Substitutions in a minibinder against Arabidopsis GNAT10

The target was the chloroplastic GCN5-related N-acetyltransferase 10 (GNAT10) of Arabidopsis thaliana.

Target sequence: CASTESLTSLTQNNAAEIELKYLVSQHGWDVRRLNRDDEDEIRRVSLVQAEAFHIPLALFDDFFFMFFQAEVLSALLYKLKNSPPDRYACLVAEQTSETETLSSSSVVGVVDVTAQTESSVLRYFPGVEEYLYVSGLAVSKSQRRKKMASTLLKACDVLCYLWGFKLLALRAYEDDAAARNLYSNAGYSVVETDPLWTSTWIGRKRRVLMSKRFS

Starting binder sequence: DPEAQALAWEALRLLTTGEFDEALEKLDEAIKINPENAQVYMRYGLIIMVMGRHDEAVRAFERAVEVAPTDPLAKYALEIAKLLKE

Backbone model:
Amino acid sequence: CASTESLTSLTQNNAAEIELKYLVSQHGWDVRRLNRDDEDEIRRVSLVQAEAFHIPLALFDDFFFMFFQAEVLSALLYKLKNSPPDRYACLVAEQTSETETLSSSSVVGVVDVTAQTESSVLRYFPGVEEYLYVSGLAVSKSQRRKKMASTLLKACDVLCYLWGFKLLALRAYEDDAAARNLYSNAGYSVVETDPLWTSTWIGRKRRVLMSKRFS
Amino acid sequence: DPEAQALAWEALRLLTTGEFDEALEKLDEAIKINPENAQVYMRYGLIIMVMGRHDEAVRAFERAVEVAPTDPLAKYALEIAKLLKE
């Protein structure tokens, strides 16, 4: 049967979740992990993700956007349910303002952090067995701010430290100078560019692998 | 078929981060292992539509309808994709 120590263990788990609530607070932005028990927040995050990555169609866009968002939501739910808590996090950004604390839809920026072991990255880092991959950096169309994105990236640094990883990696499109400058200013350096022949594919753009190491 | 399921899971993960080329690669591998999974073709077609490659999307949705001929979502997506191809 359960003991008093079992209840203490549950309390320790809650304290750990509270400890991770605000990973970084700077420049008017608070960054924390997505609350997996808040259905409205999960739906809001899926919308931010879908809006950021959707390429609008001239006609029937509403159908495919709804379809795309449903798939993004399904994927987010799958990751939340099936990933160990120290190998995946969806980080969310919200304004620090106290006057909006009653709104459950305050999330305006997101980024994913996932522990990976892909050889396409590890081949450049002898002695490293796994790394944290940063992907899906997205801000709401109404809240395009460089400071929000940099705060999200700083939260990735914090998770890298907390989870004991030595390497962060991400990919950016070669022709997206704003994104590359953002990552460079956050301490990322170019490791490798996609082969030139991939840029001749219809709809495929070249990307650069960027990384940030920690001692 | 666990290998195909793992690839579909990886493709699903890549959707949430906008890594569409990588997702398509995983779905293509999943198709090679199990060519009778309608959901895989639907995801393929959706990603292709989002990327603006309408001709390829029609082919993917046609395959989805062939595999699941009573799926109203597959039929609707195919009809819309055909209209957008023109």

All structures and effects on binding were computed predictions, not measurements.

1. The substitution p.Thr16Leu, in helix 1 of the binder, was predicted to weaken binding. Threonine had rested against target Ala75, Leu76 and Lys79, hydrogen-bonding to Lys79 and, through its backbone, to Gln49. The leucine design could not be placed with confidence, but a larger side chain may have crowded this spot. The starting binder remained the template, the design on which the next substitution was made.

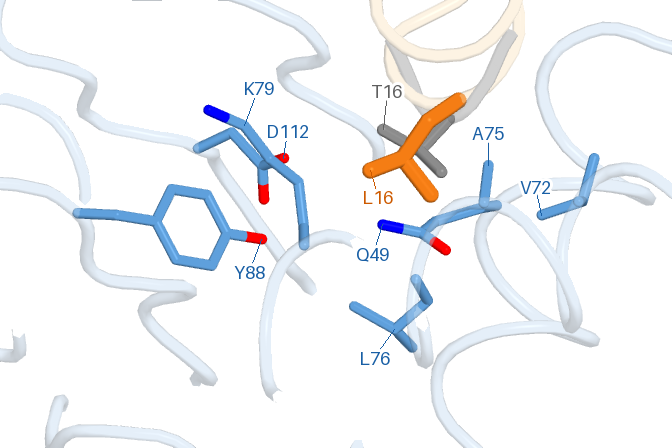
The p.Thr16Leu site, with the old side chain in gray, the new one in orange and target residues, including Gln49, Ala75 and Lys79, in blue. In every panel, a dashed line is a polar contact in that particular model; the text goes by what most predictions agree on, which may be fewer bonds.

2. With p.Met51Phe, in helix 3, predicted affinity fell. Methionine had only grazed target Ile55, and no reliable complex emerged with phenylalanine, so the contacts did not explain the loss. The template was unchanged.

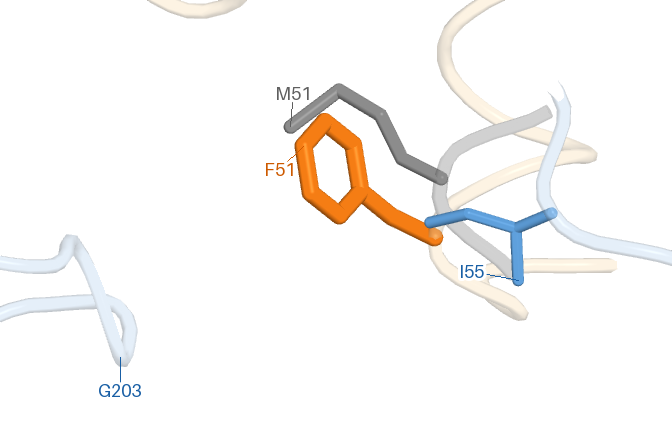
The p.Met51Phe substitution with target Ile55 and Gly203.

3. At the same position, p.Met51His gave a lower predicted affinity than the template and was set aside. Its placement on the target was also uncertain. Histidine and phenylalanine differ in polarity but share a rigid ring, which suggested that shape was the difficulty.

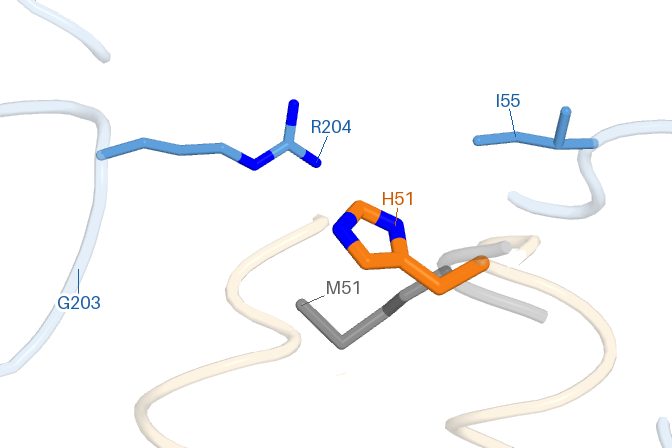
The p.Met51His substitution with target Ile55, Gly203 and Arg204.

4. The design carrying p.Met51Lys was predicted to bind more tightly and became the template. Like methionine, lysine only brushed target Ile55, while binder Leu84 lost contact with target Phe64, so the contacts offered no clear cause. A flexible chain with a charged tip may have suited this marginal position better than methionine or a ring.

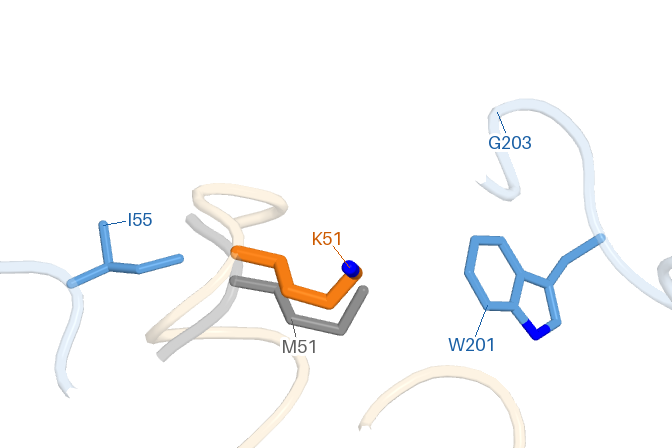
Target Ile55, Trp201 and Gly203 around p.Met51Lys.

5. In helix 4, p.Phe61Ile made predicted affinity fall sharply. Phenylalanine had lain against target Phe64, and the isoleucine design had no dependable binding arrangement. The shorter, branched side chain probably could not replace a flat ring against this aromatic surface, and Phe61 was retained.

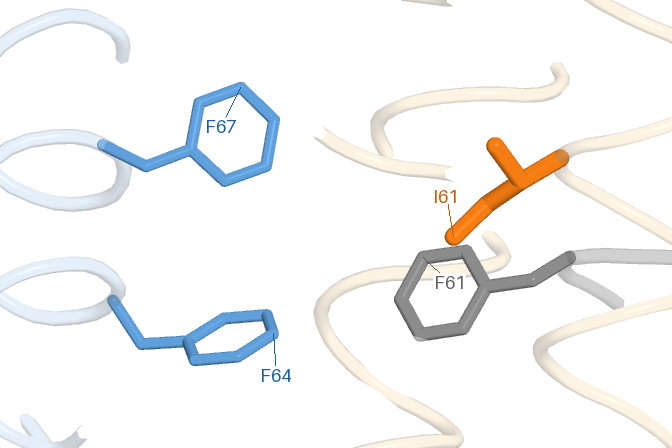
The p.Phe61Ile site with target Phe64 and Phe67.

6. Predicted affinity was lower with p.Phe20Met, in helix 2. Methionine met the same target residues as phenylalanine, Phe53 and Phe68. Elsewhere, binder Leu15 lost target Phe68 and Glu71, and binder Asp21 no longer leaned on target Arg204. Gains that included a backbone hydrogen bond between binder Val50 and target Ile55 did not compensate. The ring may have seated this region more firmly, and the template kept it.

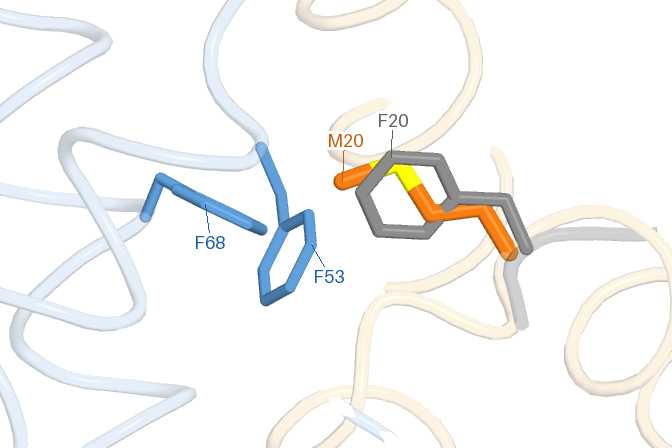
The p.Phe20Met site with target Phe53 and Phe68.

7. The neighbouring substitution p.Asp21Lys was predicted to weaken binding greatly. Aspartate had sat against target Arg204 and hydrogen-bonded to the backbone of target Lys205. No trustworthy complex was obtained with lysine, but a positive charge would plausibly be repelled by this basic loop. Asp21 stayed.

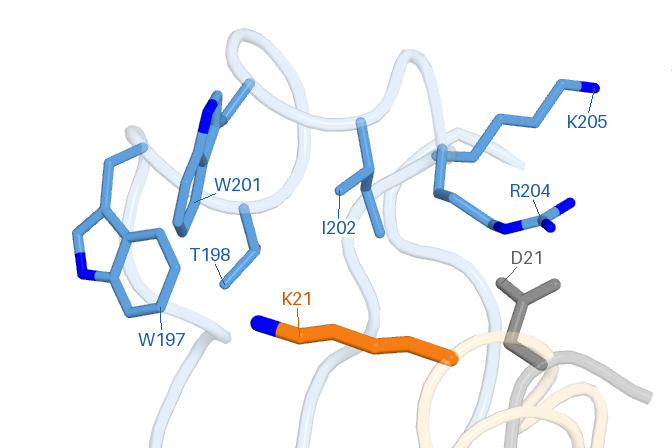
Target residues around p.Asp21Lys, including Trp201, Arg204 and Lys205.

8. With p.Val50Met, in helix 3, predicted affinity rose sharply. In the template, valine had contacted only target Ile55, whereas methionine also reached His54 and Phe68. The longer, flexible side chain probably filled the space between a target loop and helix more completely. This design, carrying Met50 and Lys51, became the template.

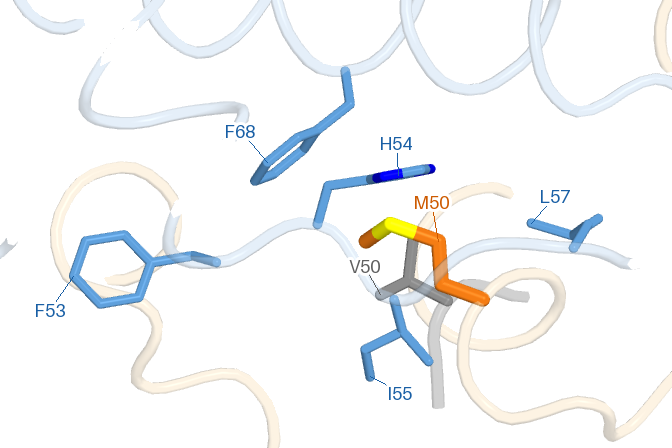
Target residues around p.Val50Met, including His54, Ile55 and Phe68.

9. In helix 5, p.Ala77Met left predicted affinity about the same. Alanine had touched target Phe63, and methionine extended to Phe64 and Phe67 as well. Among other shifts, however, binder Phe61 lost target Phe64, and binder Asp21 lost its hydrogen bond to target Lys205. Gains and losses appeared to cancel, and the substitution was not carried forward.

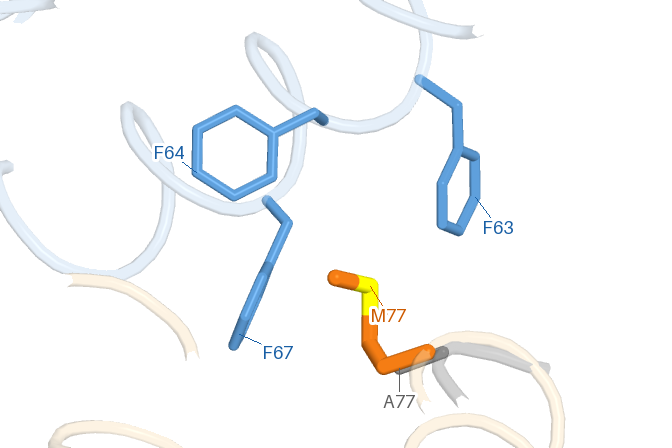
The p.Ala77Met substitution with target Phe63, Phe64 and Phe67.

10. The design with p.Glu22Ala, in helix 2, was predicted to bind more weakly. Glutamate had lain against target Arg204 and Arg207 and formed salt bridges with them, whereas alanine scarcely reached Arg204. The hydrogen bond from binder Asp21 to target Lys205 also disappeared. As at position 21, negative charge seemed to suit this basic patch, and Glu22 was kept.

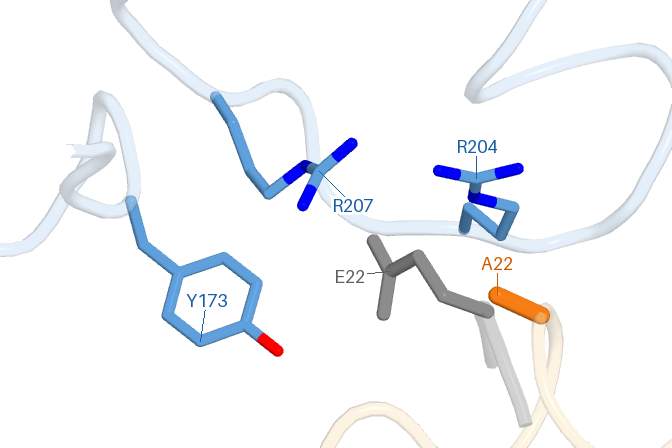
The p.Glu22Ala site with target Tyr173, Arg204 and Arg207.

11. Back in helix 1, p.Thr16Gly was predicted to strengthen binding. In the template, threonine had contacted target Val72 and Ala75 and hydrogen-bonded to Lys79. Glycine only skimmed target Gln49, Phe53, Val72 and Ala75, but binder Leu12 gained contact with target Ser74. Together with the leucine result, this suggested that room for a close approach mattered more than the hydrogen bond. Gly16 joined Met50 and Lys51 in the template.

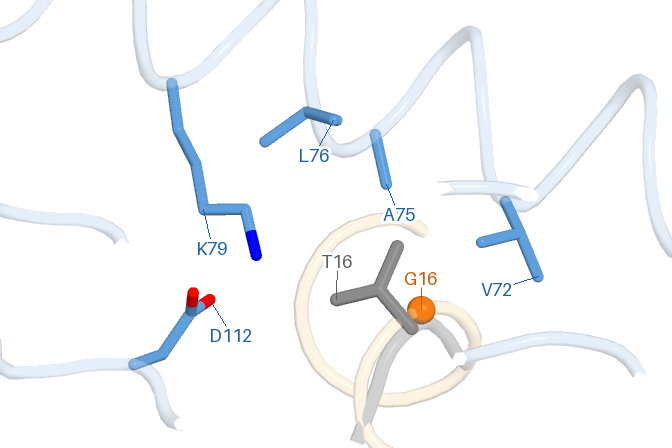
Target residues around p.Thr16Gly, including Val72, Ala75 and Lys79.

12. Predicted affinity was essentially unchanged by p.Tyr76Ile, in helix 5. Isoleucine rested on target Phe63 as tyrosine had, which suggested that this contact did not require a ring. Farther away, binder Asp21 and Glu25 gained contacts with target Trp201 and Thr200, respectively, while binder Glu22 eased off target Arg204. The template stayed as it was.

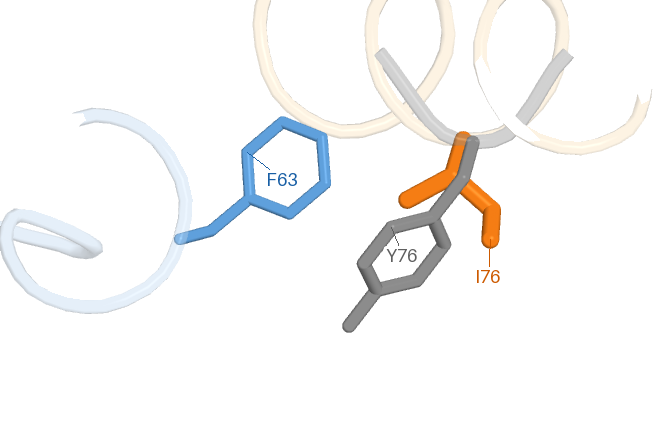
The p.Tyr76Ile substitution beside target Phe63.

13. With p.Thr17His, in helix 1, predicted affinity held roughly steady. Histidine kept threonine's contacts with target Asp112, Ser135 and Gly136 and added hydrogen bonds to Asp112 and Ser135. Meanwhile, binder Glu19 lost its hydrogen bond to target Tyr133, and binder Phe20 parted from target Phe53. These losses may have offset the new bonds, and Thr17 remained.

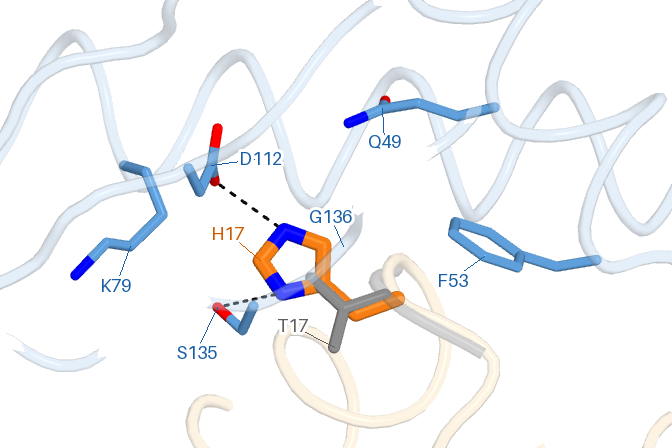
Target residues around p.Thr17His, including Asp112, Ser135 and Gly136.

14. The substitution p.Tyr76Val, in helix 5, made no appreciable difference to predicted affinity. Valine still reached target Phe63, so a modest hydrophobic side chain seemed sufficient, as it had with isoleucine. Elsewhere, binder Glu19 replaced Glu22 in lying against target Arg207, and binder Gln39 gained a hydrogen bond to target Glu71. The template kept Tyr76.

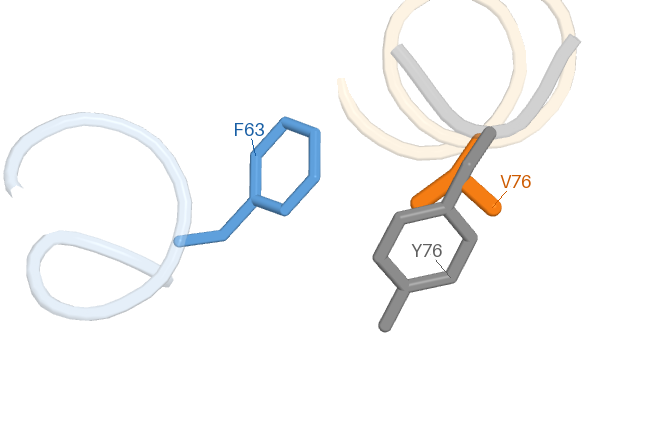
The p.Tyr76Val substitution beside target Phe63.

The best design of the series carried p.Thr16Gly, p.Val50Met and p.Met51Lys. Its predicted affinity was far higher than that of the starting binder, and its interface was modelled with confidence.

Final binder sequence: DPEAQALAWEALRLLGTGEFDEALEKLDEAIKINPENAQVYMRYGLIIMMKGRHDEAVRAFERAVEVAPTDPLAKYALEIAKLLKE

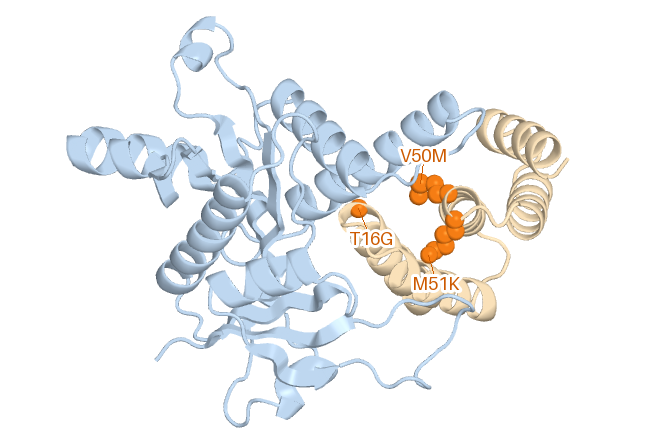
The whole final complex, with the target in pale blue, the binder in pale orange and the side chains that differ from the start as orange spheres.

Overall, the predictions favored hydrophobic cover for the target surface formed by Phe53, Ile55, Phe60, Phe63, Phe64, Phe67 and Phe68. On the binder, that meant aromatic rings at positions 20 and 61 and a long, flexible hydrophobic side chain at 50, alongside the untested Leu46 and Ile80. They also favored acidic residues at binder positions 21 and 22, facing target Arg204, Lys205 and Arg207, with glycine at binder position 16 and lysine at 51.

Binder positions 17, 76 and 77 tolerated the alternatives tried, and extra contacts there did not raise predicted affinity. The predictions argued against added bulk at 16, rings at 51, loss of the rings at 20 and 61, and removal or reversal of the negative charge opposite the target's basic patch.